# Mutating a minibinder against a phage tail terminator protein

The target is the tail terminator protein of an unclassified member of the Caudoviricetes.

Target sequence: MTELDFLNFVTSKIAAHATLIQFDSSKIKYPNTEIDESNASNFVEILVTYYPGVKLNLKGNKRLFGCVTFRVVSSRDDGLADSVTLAQNFAACLSGLIDNGIVFDEFETKILNHTLSQTQTTTDIPYNQVNANVEFSYVR

Starting binder sequence: SKRYRLYLFGKDGKPPKIYQDDDGWKLKYIGKVDDEELKEAGEFVLNFMKEKAAEYEEISEEDMEEIAEELMEKVEEKFGDDYELSVIEEQ

Co-folded model of the target and the binder:
Amino acid sequence: MTELDFLNFVTSKIAAHATLIQFDSSKIKYPNTEIDESNASNFVEILVTYYPGVKLNLKGNKRLFGCVTFRVVSSRDDGLADSVTLAQNFAACLSGLIDNGIVFDEFETKILNHTLSQTQTTTDIPYNQVNANVEFSYVR
Amino acid sequence: SKRYRLYLFGKDGKPPKIYQDDDGWKLKYIGKVDDEELKEAGEFVLNFMKEKAAEYEEISEEDMEEIAEELMEKVEEKFGDDYELSVIEEQ
């Protein structure tokens, strides 16, 4: 399996899941794509990161390790619980899955609170960021 | 100091994860695991790493390579040749 094969697999799973839950696909940012970001809540960014730190694979298998992150950004007034639910709902489509030679771990959630300090002209609009992370590995 | 994670891959694809936190070496599974040999092998790896942690003040990359090679020899002796080990440095 190549990195491109993995990206296509993950993208297909996420797109199918978004359709199933009737989530607005225009609010999903896939890797290497752009969306119209706004102060509106409930956009979802998909990040795929490979870990550089594989030190040893015994028995000659070259296994890649990394993480798929579901980053949900919401405005301060939309309730943190809804953002956590959305991030976890998306992560659930990969969490604990073993498929096509890919091993996905169970998701982990990280809650980040932000103020939009880079816009210092009129208002700081605080937002919540919730990351649901799913670690993965496969043999390359 | 550097932290490490180990994954023990068996034939059924759900590797035990052996990792470090502030309290020492820990074992975690992906969901429910019904394979009793895999559970036994995971516990073996965990206990081996706990013993090695007591022997070192700090585990260097070179030390970790030697530890992992010794570990796999013992896993193969006790559980057979169907297992693979991956060692990852924590970020």

All structures and changes in binding described here are computed predictions, not measurements.

## Strands 1 and 4 and a nearby loop

What does Y83L do in a binder loop where Tyr83 only grazes target Lys59? Predicted affinity stays about the same, and the starting design remains the incumbent, the best design so far. Leu83 makes equally faint contact with the lysine, which suggests that the aromatic ring adds little to the interface.

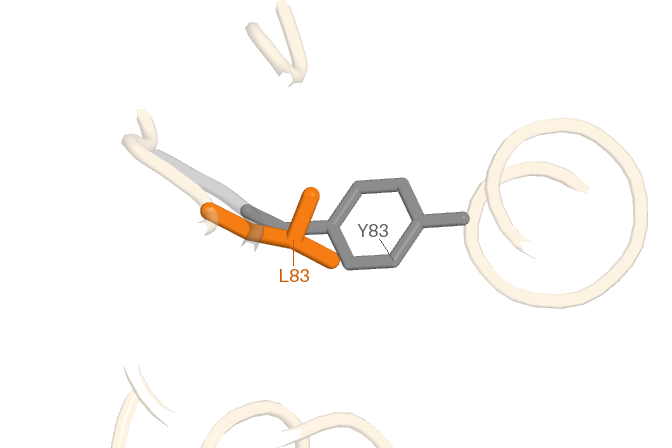
Y83L, with no target residue near enough to draw; close-ups show the old side chain in gray, the new one in orange and any target residues in blue. Dashes in these pictures mark polar contacts in a single prediction; only those that persist from model to model count as bonds in the text.

Binder Val87, in strand 4, forms backbone hydrogen bonds with target Lys55 and Leu56 and rests against that leucine, so what follows from V87D? Predicted affinity decreases sharply, and the mutation is dropped. No reliable bound structure emerges. Aspartate is a poor strand former and a poor partner for leucine, so it probably disturbs both the strand pairing and the hydrophobic contact.

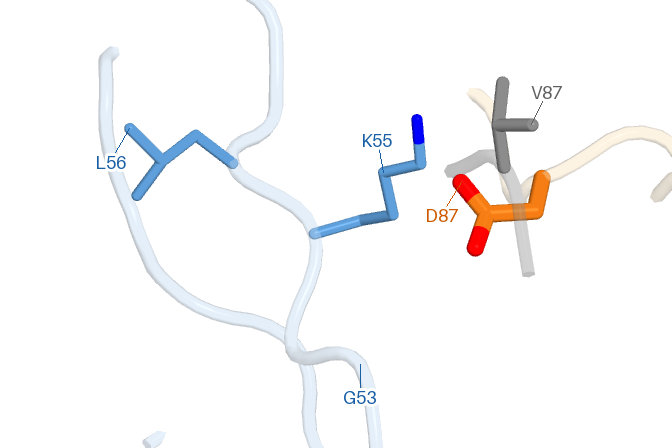
V87D beside target Gly53, Lys55 and Leu56.

What happens when R5E reverses the charge of binder Arg5, a strand 1 residue that forms a salt bridge with target Glu135? Predicted binding hardly changes, and the incumbent stays. Glu5 now lies near a like charge, while binder Lys28 gains a salt bridge to target Asp105 and binder Gln91 meets target Tyr51. These gains may offset the loss, or the original bridge may be worth little.

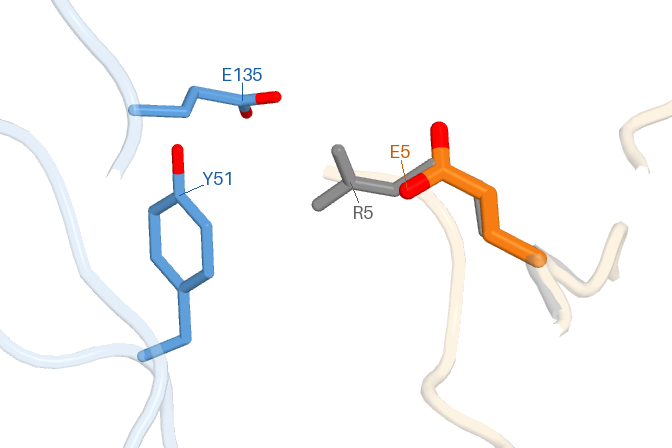
R5E with target Tyr51 and Glu135.

Does D81S matter, given that binder loop residue Asp81 just brushes target Lys59? The trial leaves predicted affinity essentially unchanged, so Asp81 remains. Serine makes no lasting contact with the target. Although aspartate and lysine carry opposite charges, this pair seems too loosely engaged to contribute much.

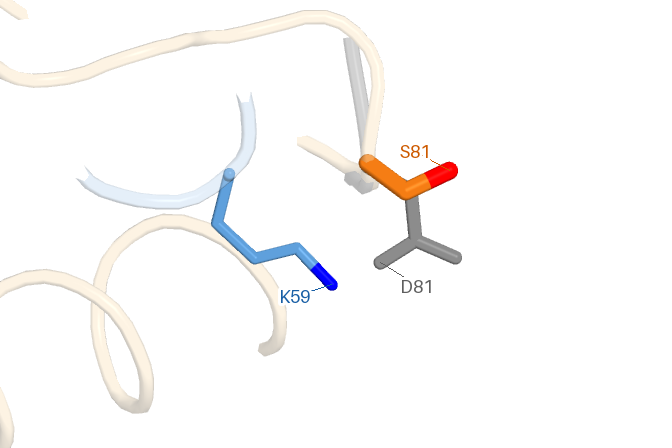
D81S near target Lys59.

How does strand 4 respond to I88T, where binder Ile88 lies against target Phe65? The mutation is predicted to impair binding and is set aside. Thr88 still touches Phe65, and new contacts join binder Tyr4 and Glu61 to target Val54, and binder Glu89 to target Gly53. Threonine keeps the branched shape that suits a strand, but being smaller and more polar, it probably covers the aromatic ring less well.

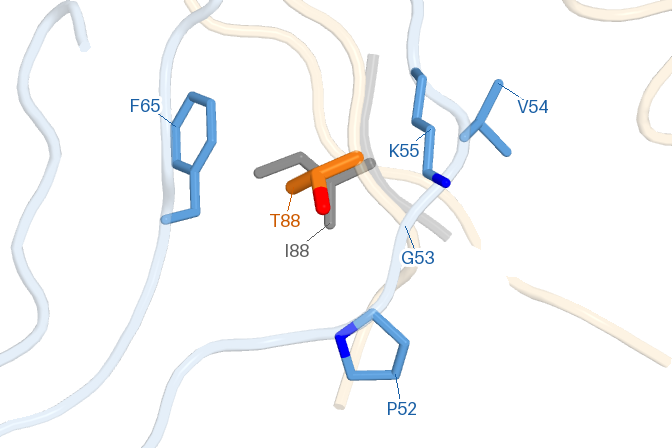
I88T among target Pro52, Gly53, Val54, Lys55 and Phe65.

## Across the binder's sheet

In strand 2, binder Lys14 leans on target Ile98; what does K14R change? Predicted affinity holds level, and the incumbent keeps its lysine. Arg14 retains the contact and adds a hydrogen bond to the backbone of target Gly96. Binder Glu84 also reaches target Lys59 and Gly60, and binder Ile88 reaches target Val54. Extra contacts need not pay, perhaps because an exposed hydrogen bond merely replaces one with water.

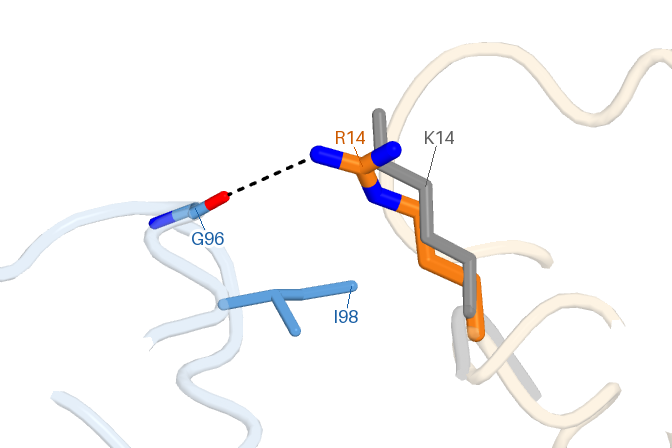
K14R with target Gly96 and Ile98.

What comes of combining R5Y, F9V, E84I and E89D? Binder Arg5 and Glu89 form salt bridges with target Glu135 and Lys55, respectively. Binder Phe9 sits against target Arg63 and Phe65, and binder Glu84 hydrogen bonds to target Asn61.

Together the mutations are predicted to impair binding severely, and none is kept. The variant cannot be placed on the target with confidence. Losing the Phe9 ring along with several polar interactions could be responsible, but the trial does not separate these effects.

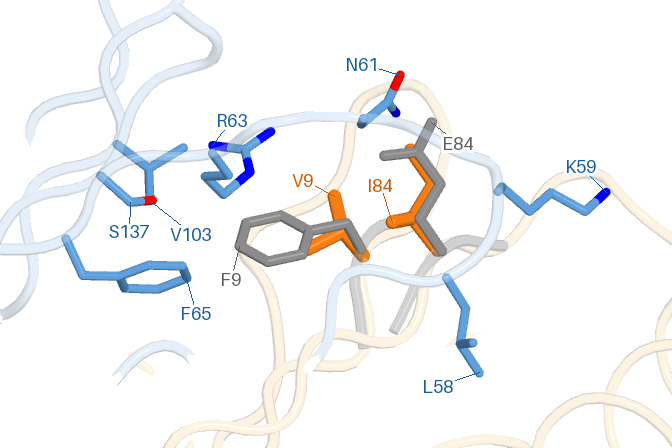
E84I and F9V, overlaid on the earlier design's pose, with target residues including Asn61, Arg63, Phe65 and Val103.

How does the binder fare with P15S, I30L, E51K and Y83L together? Its Pro15, in strand 2, touches target Val103, and its Ile30, in strand 3, touches target Asp105. Binder Glu51, in helix 1, has no stable partner on the target, while binder Tyr83 skims target Lys59.

Predicted affinity increases, and this variant becomes the incumbent. Ser15 gives up Val103, but Leu30 contacts both Val103 and Asp105. Binder Phe9 also reaches Val103, and binder Lys28 forms a salt bridge with Asp105. Lys51 stays off the interface and Leu83 at its margin. Better hydrophobic cover for Val103 is a plausible reason, though no single mutation can take the credit.

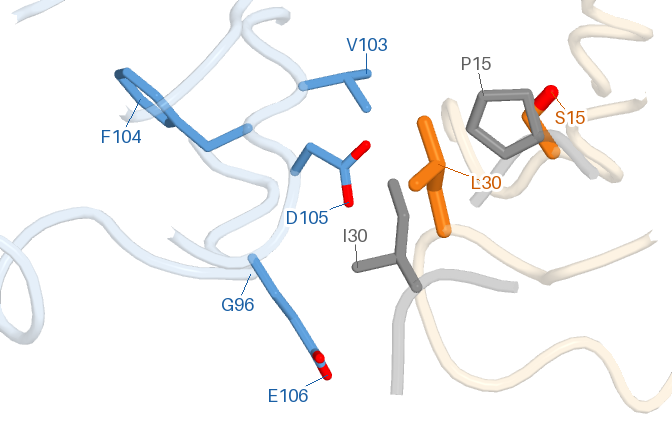
I30L and P15S with target Gly96, Val103, Phe104, Asp105 and Glu106.

What do E84D, V87H, I88Q and Q91D do to strand 4 and the tail beyond it? In the incumbent, Glu84 forms a salt bridge with target Arg63, Val87 pairs with the backbone of target Lys55, and Ile88 lies against target Val54 and Phe65. Binder Gln91 lightly touches target Tyr51 and Pro52.

A large decrease in predicted affinity rules the set out. Asp84 keeps the bridge, hydrogen bonds to target Asn57 and Asn61, and touches target Lys59. His87 meets target Lys55 and Leu56 but loses the backbone bond. Gln88 contacts Tyr51 and Phe65 and bonds to the Pro52 backbone, while Asp91 disengages. The new polar contacts may be poor compensation for weaker strand pairing and less hydrophobic surface.

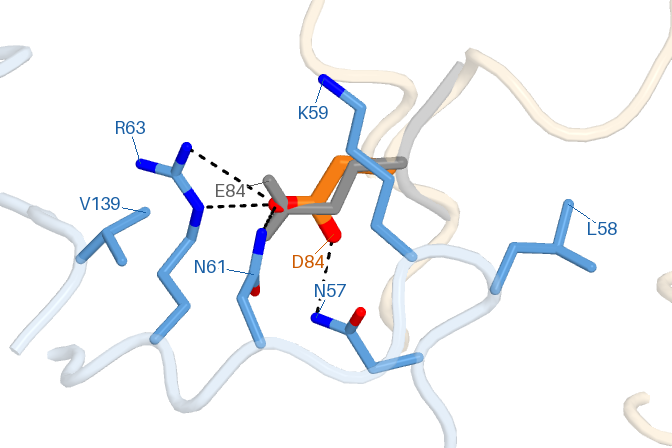
E84D amid target Asn57, Leu58, Lys59, Asn61, Arg63 and Val139.

## Helix 2, the loops and the strands facing target Phe65

What is the effect of E76T in helix 2, where the incumbent's Glu76 has no persistent target contact? Predicted binding is much as before, so glutamate stays. Thr76 only grazes target Lys59. Glu76 forms a salt bridge with that lysine in the starting design, but the interaction appears to be intermittent and minor.

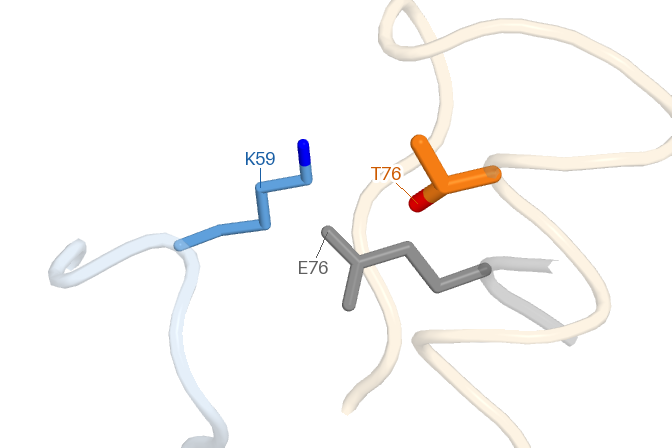
E76T near target Lys59.

How does R5E behave in the present incumbent, whose Arg5 still forms a salt bridge with target Glu135? This time it is predicted to improve binding, and it is carried forward. Glu5 again sits near the negative charge of Glu135, and binder Ser86 loses its hydrogen bond to target Asn57. These contacts do not explain the gain. Since the same mutation is neutral in the starting design, its effect may depend on the surrounding sequence.

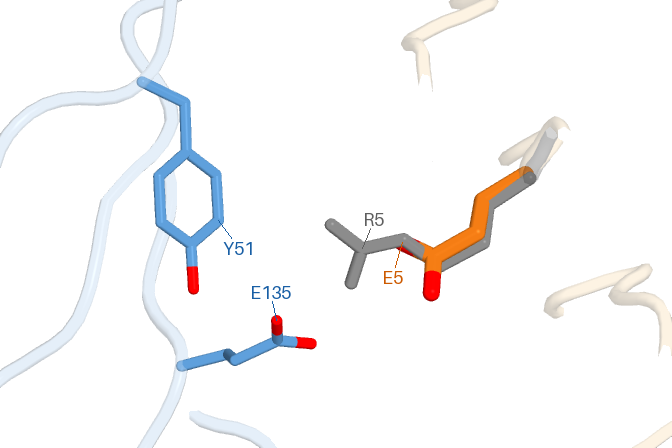
R5E alongside target Tyr51 and Glu135.

Binder Glu69, in helix 2, makes no regular contact with the target; what does E69K bring? No appreciable change in affinity is predicted, and the incumbent stands. Lys69 just reaches target Leu56, and the bond from binder Ser86 to target Asn57 returns. With no charged partner in contact, the sign of this side chain probably matters little.

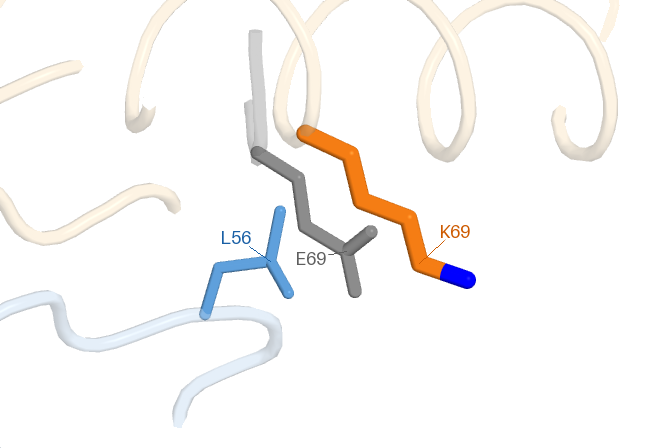
E69K near target Leu56.

What about the opposite reversal, K11E, at a binder loop residue that also lacks a firm target contact? Predicted affinity scarcely moves, so Lys11 is retained. Glu11 is likewise unengaged, and a backbone hydrogen bond from binder Asp81 to target Lys59 disappears. Neither that bond nor the charge at this position seems decisive.

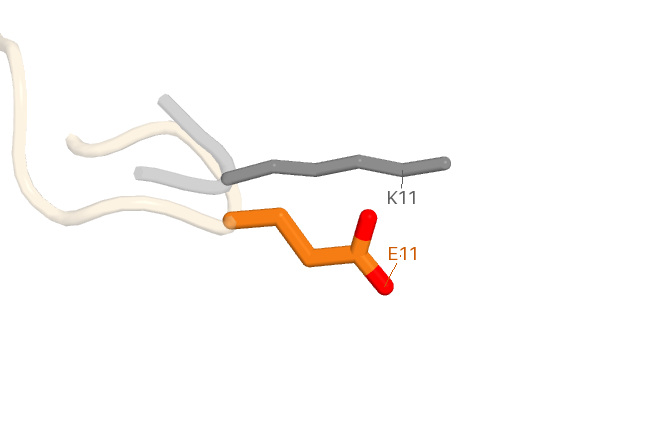
K11E, with no target residue close enough to be shown.

Where does the combination of E69V, D82G, L85N and I88K lead? Binder Glu69 has no settled target contact, and binder Asp82 brushes target Lys59. In strand 4, Leu85 holds target Leu58 through backbone hydrogen bonding and side-chain contact, while Ile88 covers target Val54 and Phe65.

Predicted affinity decreases, and the set is discarded. Val69 and Gly82 remain as peripheral as their predecessors. Asn85 loses the backbone pairing and only skims target Leu56, Asn57 and Leu58, while Lys88 keeps Phe65 but trades Val54 for target Tyr51. The polar replacements in strand 4 are the likeliest cause, though neither is tested alone.

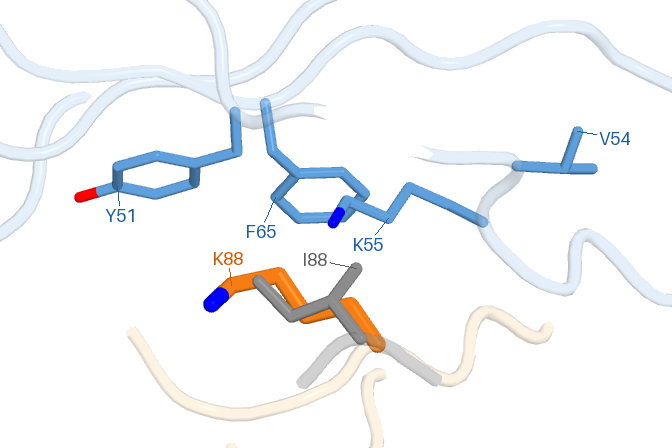
I88K with target Tyr51, Val54, Lys55 and Phe65.

What results from E5D, Y7D and F9Y in strand 1, together with L83M in a loop? Binder Glu5 lies near target Glu135, binder Tyr7 rests on target Phe65, and binder Phe9 contacts target Arg63, Phe65 and Val103. Binder Leu83 has only a glancing contact with target Lys59.

The combination is predicted to impair binding greatly, leaving the incumbent in place. Its bound arrangement is too uncertain to assign contacts. A charge at position 7 and a hydroxyl at position 9 may suit the hydrophobic surface around Phe65 poorly, but the blame cannot be divided.

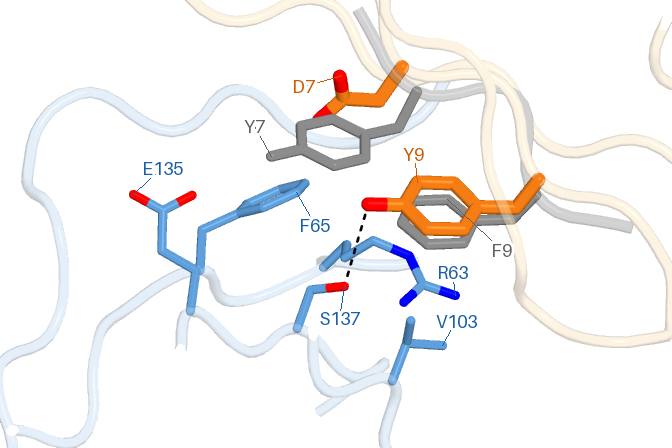
F9Y and Y7D with target Arg63, Phe65, Val103, Glu135 and Ser137.

What if E69W puts a large aromatic ring in place of the binder's unengaged Glu69? Predicted binding is about equal to the incumbent's, and the mutation is not adopted. Trp69 does settle against target Leu56 and Leu58. Strand 4 already engages this stretch of the target, so further cover may add little.

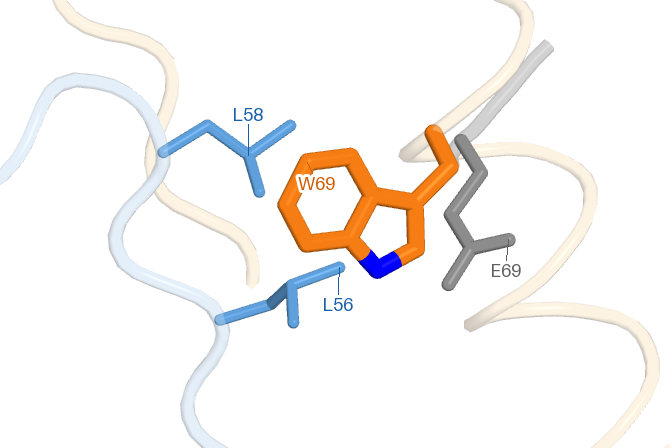
E69W beside target Leu56 and Leu58.

## Side chains in strands 3, 4 and 1

Binder Leu30 contacts target Val103 and Asp105, so how does L30Y compare? Predicted affinity decreases steeply, and leucine stays. Tyr30 touches Asp105 and hydrogen bonds to it, but neither it nor binder Phe9 now contacts Val103. Binder Lys17 also loses its salt bridge to Asp105. Binder Glu5 is no longer close to target Glu135, and binder Ser86 regains its bond to target Asn57. The bulkier ring probably disrupts the fit around Val103 by more than these changes repay.

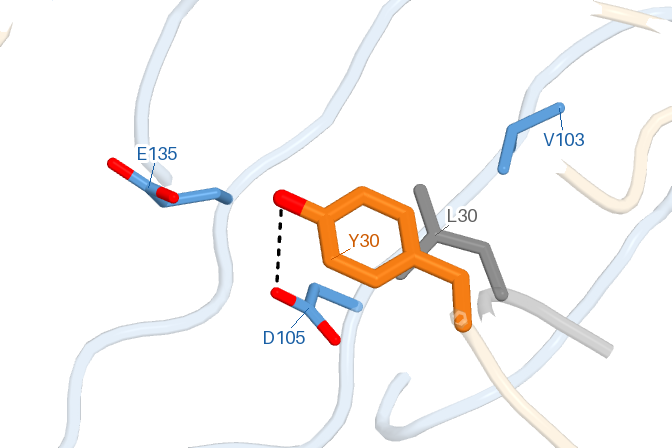
L30Y with target Val103, Asp105 and Glu135.

What does V87F do where the incumbent's Val87 pairs with the backbone of target Leu56? It is predicted to impair binding and is not kept. Phe87 preserves the pairing, while binder Met72 gains contact with Leu56 and binder Ser86 bonds to target Asn57, so the contacts do not account for the decrease. Taken with the aspartate and histidine variants, the result suggests a preference for a compact, branched, nonpolar side chain.

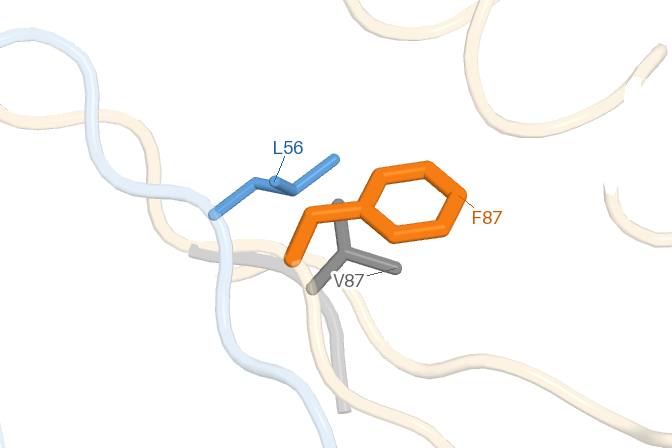
V87F next to target Leu56.

Does G10A make a difference in strand 1, where binder Gly10 has no sustained contact with the target? Predicted affinity increases, making this variant the incumbent. Ala10 has no lasting target contact either, so any explanation is indirect. Alanine restricts the backbone more than glycine does and might steady the strand that presents binder Tyr7 and Phe9.

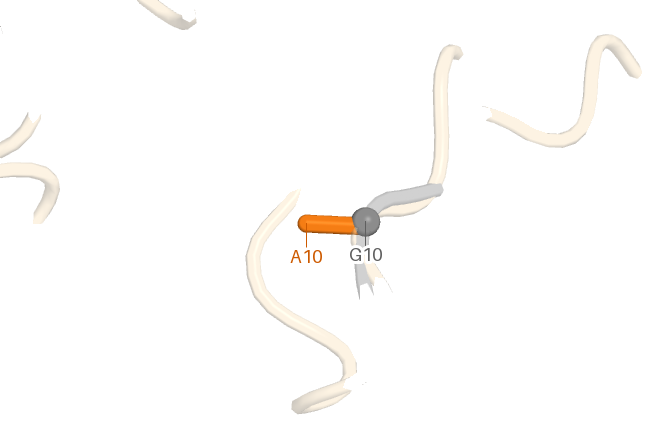
G10A, with no target residue within drawing range.

## The interface as a whole

The best design overall carries R5E, G10A, P15S, I30L, E51K and Y83L. Its predicted affinity is far higher than that of the starting design, and its interface is modelled with confidence.

Final binder sequence: SKRYELYLFAKDGKSPKIYQDDDGWKLKYLGKVDDEELKEAGEFVLNFMKKKAAEYEEISEEDMEEIAEELMEKVEEKFGDDLELSVIEEQ

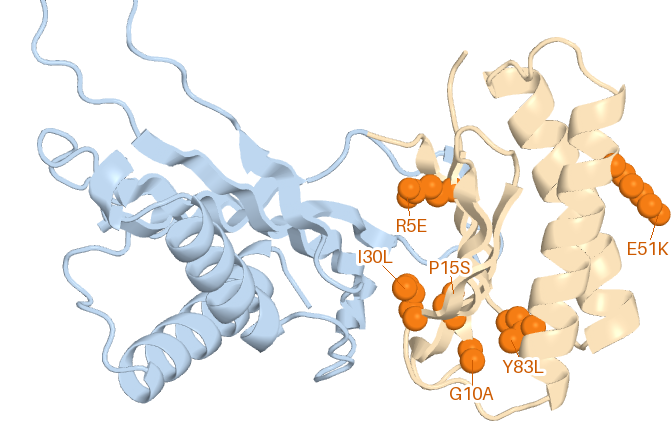
The final complex, with the target in pale blue, the binder in pale orange and side chains that differ from the start as orange spheres.

The predictions favor a binder whose strand 4 pairs with the backbone of target Lys55, Leu56 and Leu58 and carries nonpolar side chains: leucine at 85, compact valine at 87, and isoleucine at 88 against target Val54 and Phe65. They also favor keeping the aromatic Tyr7 and Phe9 of the binder over Phe65, with its Phe9 and Leu30 sharing target Val103. Alanine is preferred to glycine at binder position 10. The evidence for positions 7, 9 and 85 comes only from combined mutations.

Modelled salt bridges surround these hydrophobic contacts, including those from binder Lys17 and Lys28 to target Asp105, binder Glu61 to target Lys55, and binder Glu84 to target Arg63. Charge matching alone is an unreliable guide, however, since glutamate at binder position 5 is predicted to equal or outdo arginine despite the nearby target Glu135. Single mutations at binder positions 11, 14, 69, 76, 81 and 83 make little predicted difference.

The predictions argue against polar or charged replacements for the hydrophobic residues of strands 1 and 4, and against bulky rings at binder positions 30 and 87. They favor preserving strand pairing and a close nonpolar fit over adding side-chain hydrogen bonds.